# Side-chain substitutions in a minibinder against a Spo0E family phosphatase

A methionine, its flexible, nonpolar side chain exposed on a helix near charged neighbors, was the landmark of this binding site. The target was an aspartyl-phosphate phosphatase Spo0E family protein from a Bacillota bacterium, and the binder was a 78-residue miniprotein. All structures and outcomes here were computed rather than measured, and real binding may differ.

Target sequence: MPNMAANMLLQEMEGLRRELDRILEANPELLGSQQVYALSARLDNLITCYMRFMAKSPDKTLVITEHQAP

Starting binder: MKKITVKDILDLFKDDFESEEEYEEAVERAAYDFGAENVEEFLNTELSENQVIAVYTFFEDFILLGKIRRKFLKKLAQ

In silico complex, binder last:
């Protein structure tokens, strides 16, 4: 069964993580800024939601992240 | 086939935590969010592939968030 909510969470989480990494790599001094803190807080919330969802469905595969074996 | 436990994932980050307190906080929060009965049971939990991703991402981000939070709070405490 497709899991659109988990898929959307994972995509947004990975996007925020990449954005944080990009900003901090280019601007390490922003590590304590409110802008970076706000992004990190949103990521924290998404991780919490994703963790709870995957705990309730321990053997389900993610719709997008499961790659097909050749 | 060997199954991956939460403890196996946590061990990948053992040198990345700022302090023992941060390590304990990370484990307690992860156990709570996962819905485990207690920390010991959580650490011994065998994970599916998708759960490995979730637990790994949790600890990775917890460490990053800790760095961000410490720096942010330090600025506010001036």
């Amino acid at each position: 069964m497709p899991n659109m909510a988990a898929n959307m969470l994972l995509q947004e989480m990975e996007g925020l993580r990449r954005e944080l990494d990009r900003i901090l790599e280019a601007n390490p001094e922003l590590l304590g800024s409110q802008q970076v803190y706000a992004l990190s807080a949103r990521l924290d919330n998404l991780i919490t939601c994703y963790m709870r969802f995957m705990a309730k469905s321990p053997d389900k595969t993610l719709v997008i992240t499961e790659h097909q074996a050749p | 086939m060997k199954k991956i436990t939460v403890k196996d994932i946590l061990d990948l980050f053992k040198d990345d935590f700022e302090s023992e307190e941060e390590y304990e906080e990370a484990v307690e929060r992860a156990a709570y969010d996962f819905g485990a009965e207690n920390v010991e049971e959580f650490l011994n939990t065998e994970l599916s592939e998708n759960q490995v991703i979730a637990v790994y991402t949790f600890f990775e981000d917890f460490i990053l968030l800790g760095k961000i939070r410490r720096k942010f709070l330090k600025k506010l405490a001036q």

Every substitution was made in the binder, and each variant was compared with its parent sequence, the best design up to that point.

## 1. Ala54Glu

Following Ala54Glu, the binder was predicted to bind far more weakly. Ala54, on helix 4, had nestled against target Tyr50, Met51 and Met54, whereas the variant could not be placed reliably. A larger, charged side chain probably fitted poorly into this nonpolar patch.

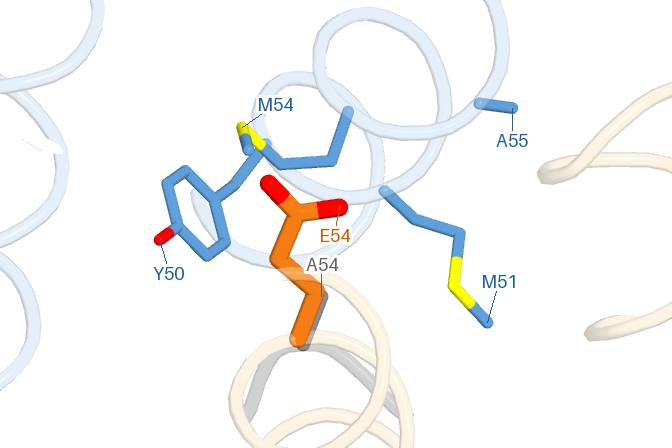
Ala54Glu overlaid on the parent pose, with the old side chain gray, the new one orange, and target Tyr50, Met51, Met54 and Ala55 blue. Here and below, any dashes link polar atoms that lie close in one sampled model; the text counts only contacts that most of the models share.

## 2. Phe58Tyr and Ile68Phe

For predicted binding, Phe58Tyr with Ile68Phe was highly detrimental. On helix 4, Phe58 had rested on target Ile47 and Met51, and Ile68 on target Leu20, Val36, Tyr37 and Ser40. No dependable complex emerged. Either the added hydroxyl or the bulkier ring may have disrupted the fit.

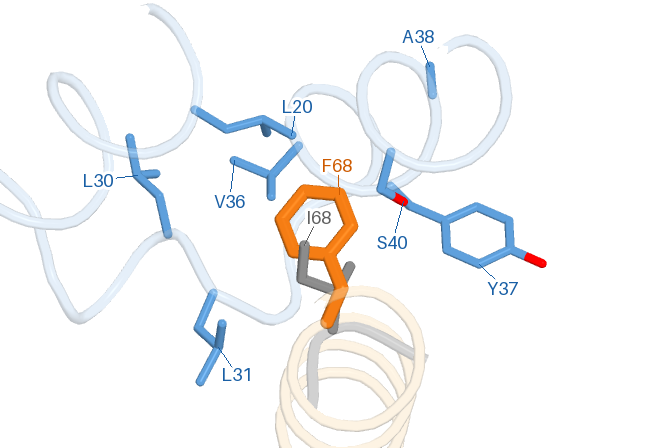
Ile68Phe overlaid on the parent pose, near target Leu20, Val36, Tyr37 and Ser40.

## 3. Phe72Pro

The next variant carried Phe72Pro and was modelled as a much looser binder than the parent sequence. Phe72 had covered target Gly32, Gln34 and Tyr37, and with proline the binding position became uncertain. Proline removed the aromatic surface and, lacking a backbone amide hydrogen, may also have distorted helix 4.

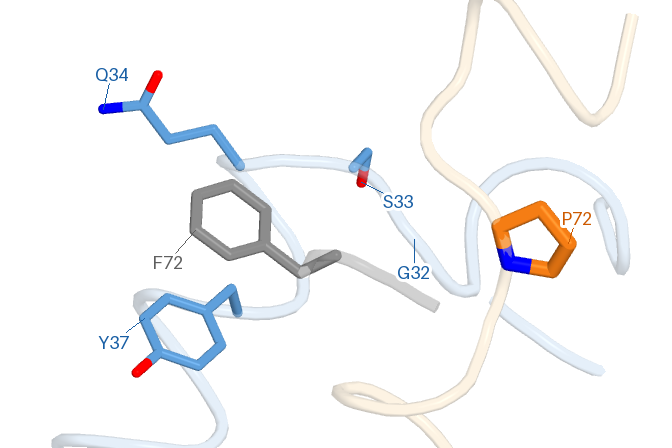
Phe72Pro overlaid on the parent pose, beside target Gly32, Ser33, Gln34 and Tyr37.

## 4. Asn50His and Phe72Glu

After Asn50His and Phe72Glu, expected binding was far weaker. Toward opposite ends of helix 4, Asn50 had met target Met54, and Phe72 the patch around target Tyr37. The variant had no trustworthy placement. Losing the ring again was a plausible cause, although the histidine could have contributed.

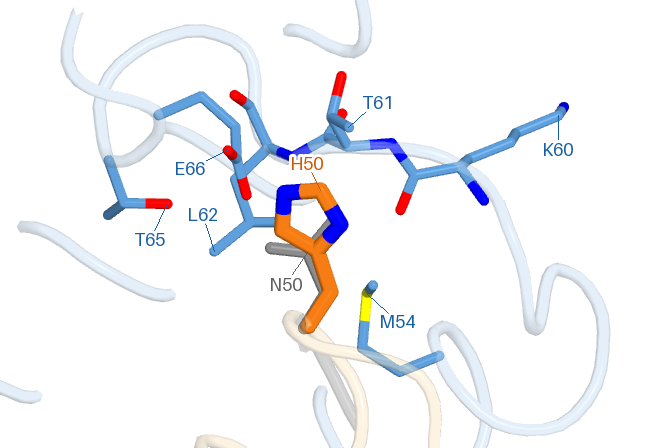
Asn50His overlaid on the parent pose, near target Met54, Lys60 and Leu62.

## 5. Thr57Val and Asp61Leu

Thr57Val with Asp61Leu, both on helix 4, was beneficial for predicted binding. Asp61 had formed a salt bridge with target Arg17 while lying against target Leu43 and Ile47. Leucine gave up the bridge but packed against all of them, probably suiting this greasy surface better than a carboxylate. Thr57 had grazed target Met13, and valine also brushed target Leu10. The effects were not separated, and both substitutions were carried forward.

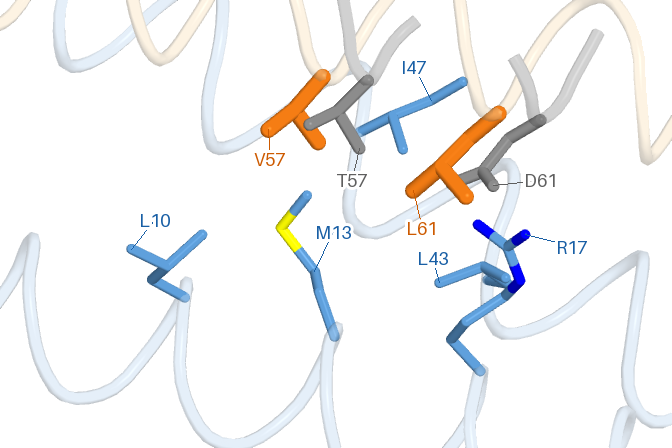
Asp61Leu and Thr57Val with target Leu10, Met13, Arg17, Leu43 and Ile47.

## 6. Thr45Leu and Leu65Gln

Thr45Leu with Leu65Gln gave a much looser predicted binder than the new parent sequence. Binder loop position 45 made no lasting target contact in either form. On helix 4, Leu65 had leaned on target Ser40, Leu43 and Asp44. Glutamine stayed against Asp44 and hydrogen-bonded to the Ser40 backbone but lost Leu43, apparently a poor exchange for nonpolar packing.

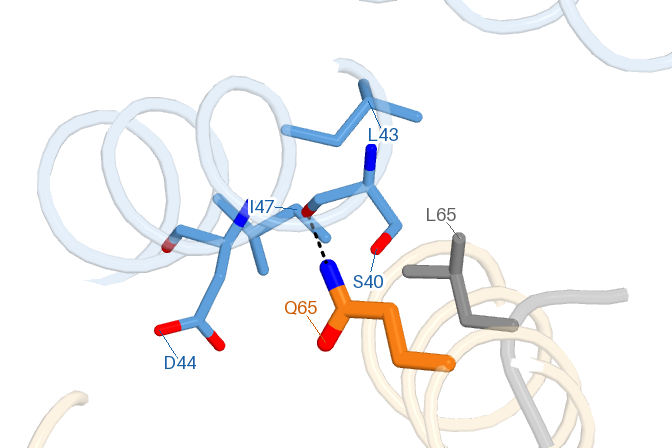
Leu65Gln with target Ser40, Leu43, Asp44 and Ile47.

## 7. Ala30Gly and Phe72Tyr

Following Ala30Gly and Phe72Tyr, the binder was predicted to bind about as strongly as before. Tyrosine preserved the ring's contacts with target Gly32, Ser33, Gln34 and Tyr37. Position 30, on helix 2, still only skimmed target Met51, which gained binder Phe42 as a partner and lost binder Val55. Neither substitution was kept.

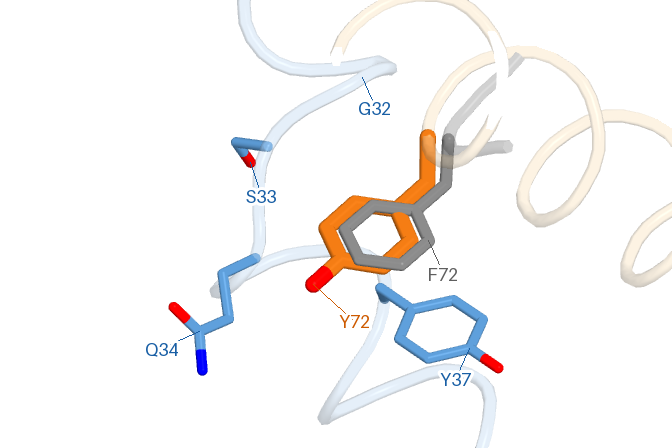
Phe72Tyr with target Gly32, Ser33, Gln34 and Tyr37.

## 8. Phe34Ala and Lys75Phe

For modelled binding, Phe34Ala with Lys75Phe was detrimental. Phe34, on helix 2, had spanned target Met51 and Ala55, but alanine reached only Met51. Lys75, on helix 4, had hydrogen-bonded to the backbone of target Glu29 and lain against target Gly32, whereas phenylalanine merely brushed Gly32. Either loss could have explained the decline.

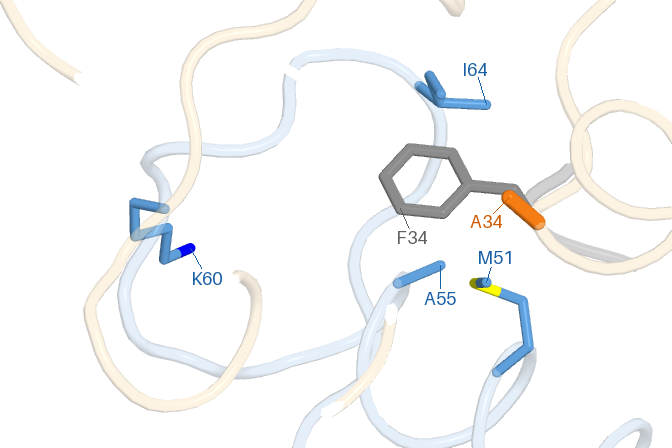
Phe34Ala with target Met51, Ala55, Lys60 and Ile64.

## 9. Phe62Ile and Leu65Tyr

The variant with Phe62Ile and Leu65Tyr was computed to be a far looser binder than the parent sequence. Position 62, on helix 4, traded a faint contact with target Ile47 for one with target Asp44. Tyr65 reached target Tyr37 and Ala41 but, like glutamine, left target Leu43. The ring may have been too large to settle where leucine had.

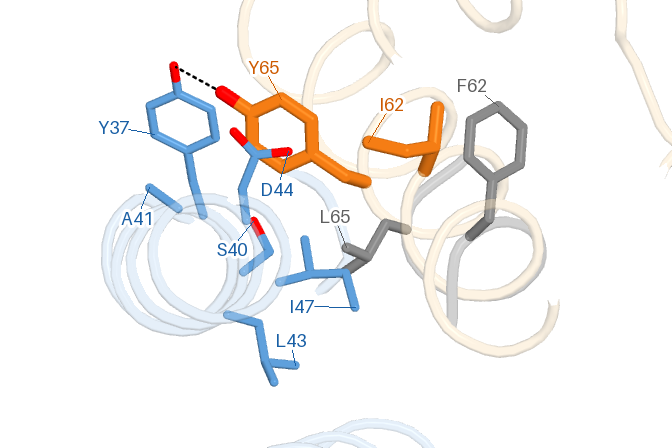
Leu65Tyr and Phe62Ile with target Tyr37, Ser40, Ala41, Leu43, Asp44 and Ile47.

## 10. Phe62Glu and Lys71Arg

With Phe62Glu and Lys71Arg, the binder was expected to bind more weakly. Replacing the ring near target Ile47 with glutamate put a negative charge close to target Asp44, suggesting repulsion. Farther along helix 4, Arg71 kept lysine's contact with target Leu31 and added target Gly32, without rescuing the pair.

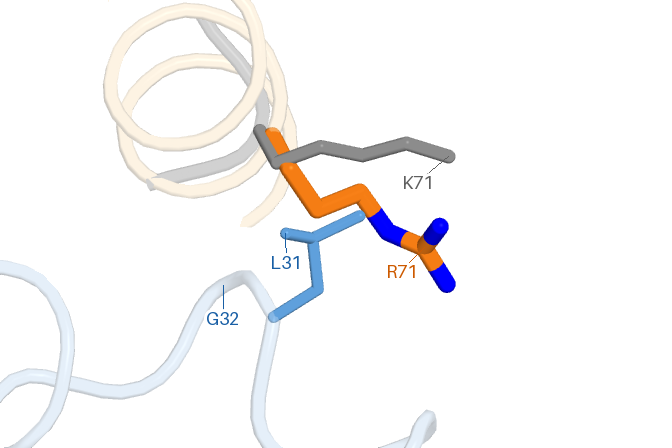
Lys71Arg with target Leu31 and Gly32.

## 11. Ser48Thr

Ser48Thr was essentially neutral for predicted binding and was not retained. This binder loop residue went from grazing target Asp59 to grazing target Pro58. At the edge of the interface, an extra methyl group seemingly mattered little.

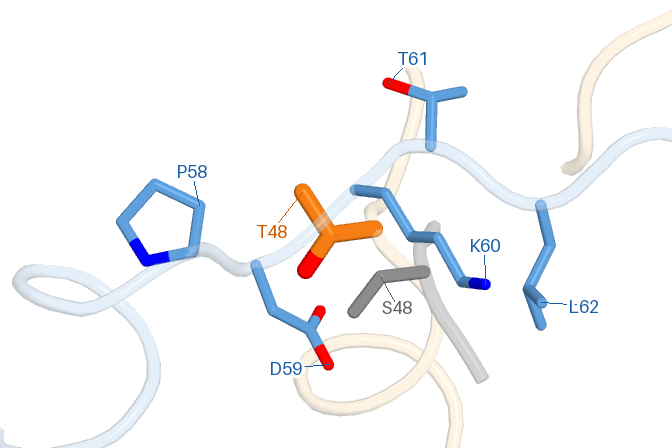
Ser48Thr with target Pro58, Asp59 and Lys60.

## 12. Met1Leu and Lys67Tyr

Met1Leu with Lys67Tyr produced a tighter predicted binder than the parent sequence. Lys67, on helix 4, had lacked a stable target partner, whereas tyrosine lay against target Leu31. Binder Asn50 also gained hydrogen bonds to target Asp59. The binder's first residue made no persistent contact before or after, so the ring covering a leucine was the likelier cause, though it was not tested alone. Both substitutions were carried forward.

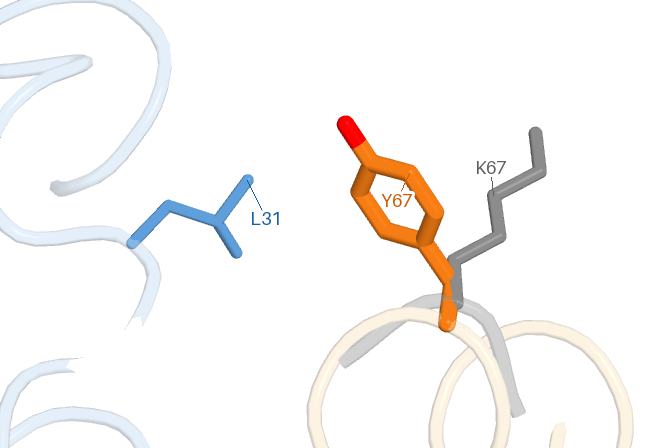
Lys67Tyr with target Leu31.

## 13. Ile53Gln

Following Ile53Gln, modelled binding was about as strong as before, and the parent sequence stayed. Ile53, on helix 4, had lightly touched target Tyr50, and glutamine also skimmed target Leu10. Hydrogen bonds from binder Ser48 and the backbones of binder Glu49 and Asn50 to target Asp59 disappeared, suggesting that they contributed little.

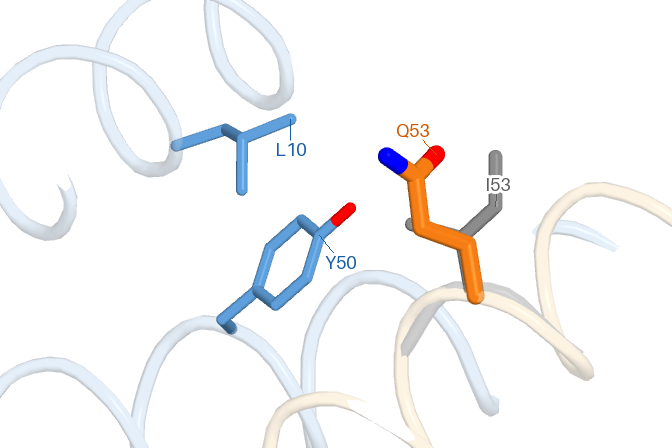
Ile53Gln with target Leu10 and Tyr50.

## 14. Arg29Gln and Lys71Glu

For predicted binding, Arg29Gln with Lys71Glu was detrimental. Arg29, on helix 2, had formed a salt bridge with target Asp44 and hydrogen bonds to that residue's backbone and to target Thr48. The shorter, neutral glutamine kept none of these, and binder Asp33 also lost its bond to Thr48. Glu71 still met target Leu31, pointing tentatively to the missing arginine.

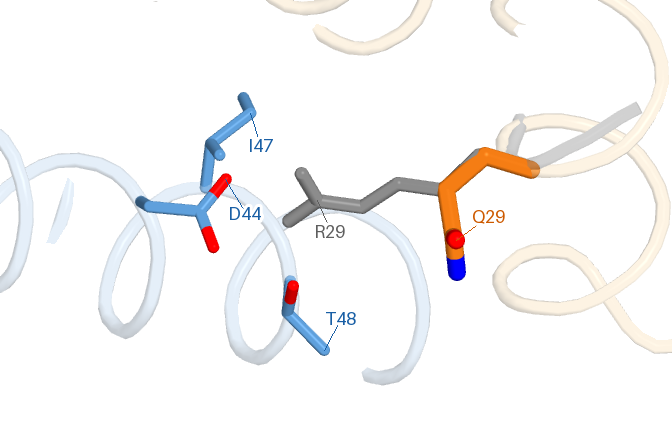
Arg29Gln with target Asp44, Ile47 and Thr48.

## 15. Glu60Tyr

Glu60Tyr yielded a looser computed binder than the parent sequence. Old and new side chains on helix 4 both made only glancing contact with target Arg17, so contacts alone did not explain the result. A favorable charge attraction may have been lost.

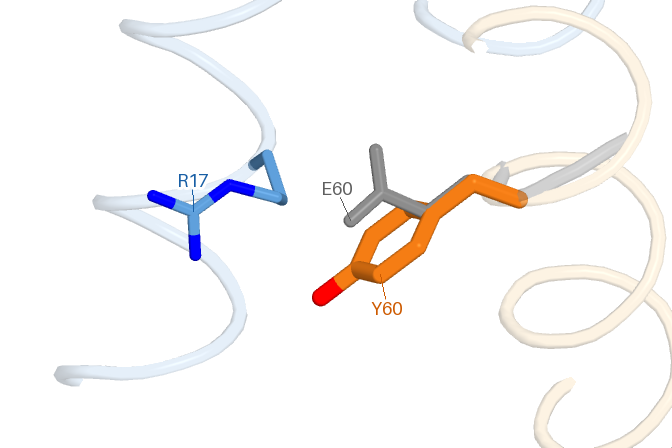
Glu60Tyr with target Arg17.

## 16. Asp33Gln

After Asp33Gln, the binder was predicted to bind far more weakly. Asp33, on helix 2, had hydrogen-bonded to target Thr48 while resting on it and on target Met51. Glutamine retained the packing and reached target Arg52, but that bond vanished, as did the one from binder Arg29 to the target Asp44 backbone. The short carboxylate probably helped organize this polar network.

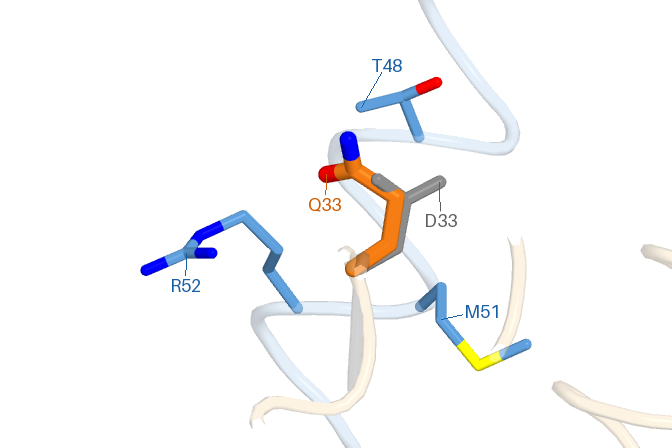
Asp33Gln with target Thr48, Met51 and Arg52.

## 17. Val57Ala and Glu60Tyr

Val57Ala with Glu60Tyr was strongly detrimental to expected binding. Alanine still brushed target Met13 but lost valine's light touch on target Leu10, while Tyr60 settled against target Arg17. Binder Glu49 and Asn50 lost hydrogen bonds to target Asp59. The decline exceeded that of Glu60Tyr alone, suggesting that valine's bulk mattered, at least alongside the tyrosine.

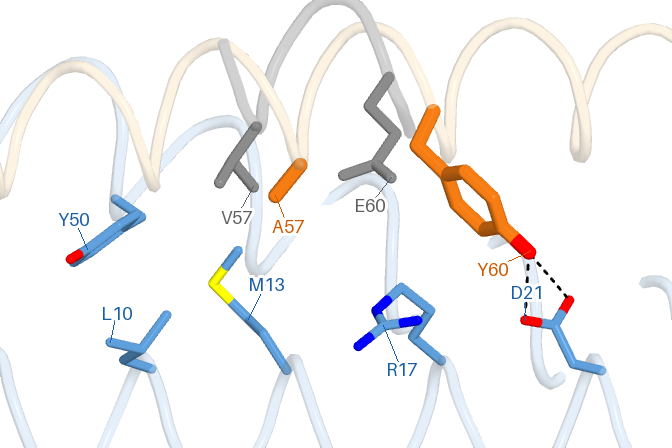
Val57Ala and Glu60Tyr with target Leu10, Met13 and Arg17.

## 18. Arg29Leu

The Arg29Leu variant was modelled as a much looser binder than the parent sequence. Leucine replaced none of arginine's links to target Asp44 and Thr48, and binder Asp33 again lost its hydrogen bond to Thr48. This single substitution supported the inference that binder Arg29 and Asp33 worked together.

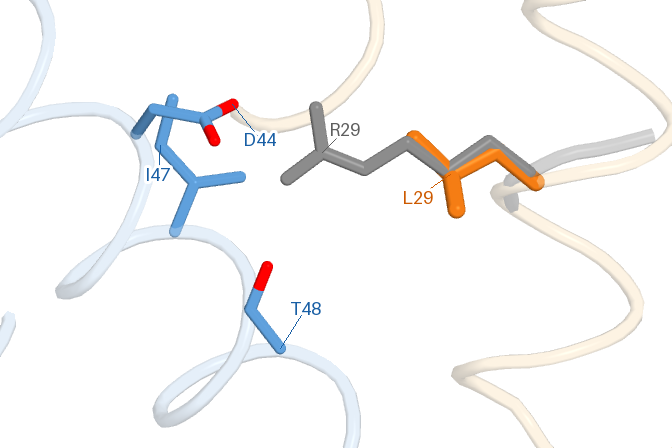
Arg29Leu with target Asp44, Ile47 and Thr48.

## 19. Leu65Ile

Following Leu65Ile, the binder was predicted to bind more strongly, and the substitution was kept. Isoleucine gave up target Ser40 but held on to target Asp44 and, unlike glutamine and tyrosine, target Leu43. Some hydrogen bonds to target Asp59 were also lost. The contacts did not explain the gain, though branching nearer the backbone may have improved the fit.

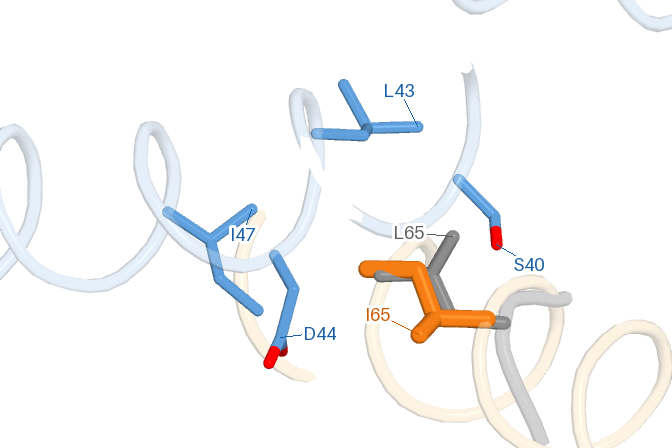
Leu65Ile with target Ser40, Leu43, Asp44 and Ile47.

## What the predictions favored

The best design combined Met1Leu, Thr57Val, Asp61Leu, Leu65Ile and Lys67Tyr. Its interface was confidently modelled, and its predicted binding was far better than that of the starting binder.

Final sequence: LKKITVKDILDLFKDDFESEEEYEEAVERAAYDFGAENVEEFLNTELSENQVIAVYVFFELFILIGYIRRKFLKKLAQ

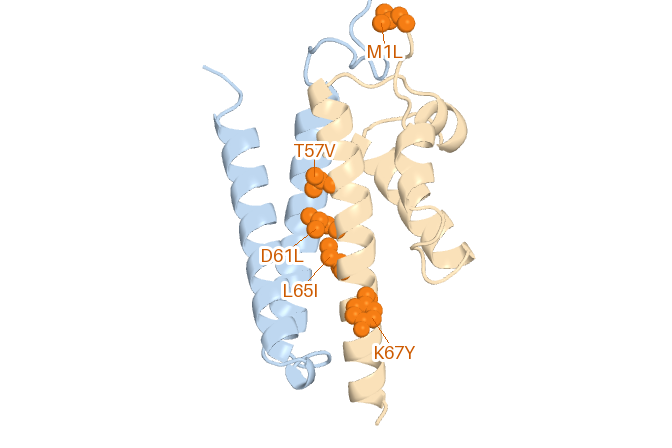
The final complex, with the target pale blue, the binder pale orange and the substituted side chains as orange spheres.

The predictions favored a largely nonpolar face on binder helix 4. It comprised a small Ala54 against target Tyr50 and Met54, Phe58 against target Ile47 and Met51, and aliphatic residues at 57, 61, 65 and 68, with Leu61 and Ile65 covering target Leu43. Aromatic rings appeared to suit binder position 67 near target Leu31, position 72 near target Tyr37 and position 34 near target Met51, although much of this evidence came from paired substitutions.

Among polar residues, the predictions favored binder Arg29 and Asp33 facing target Asp44 and Thr48, and binder Glu60 near target Arg17. Hydrogen bonds to target Asp59 seemed dispensable. The binder changes to avoid were replacing those charged residues, putting glutamate at 54 or proline at 72 and, less certainly, placing an acid at 62 or 72 or a polar or bulky side chain at 65.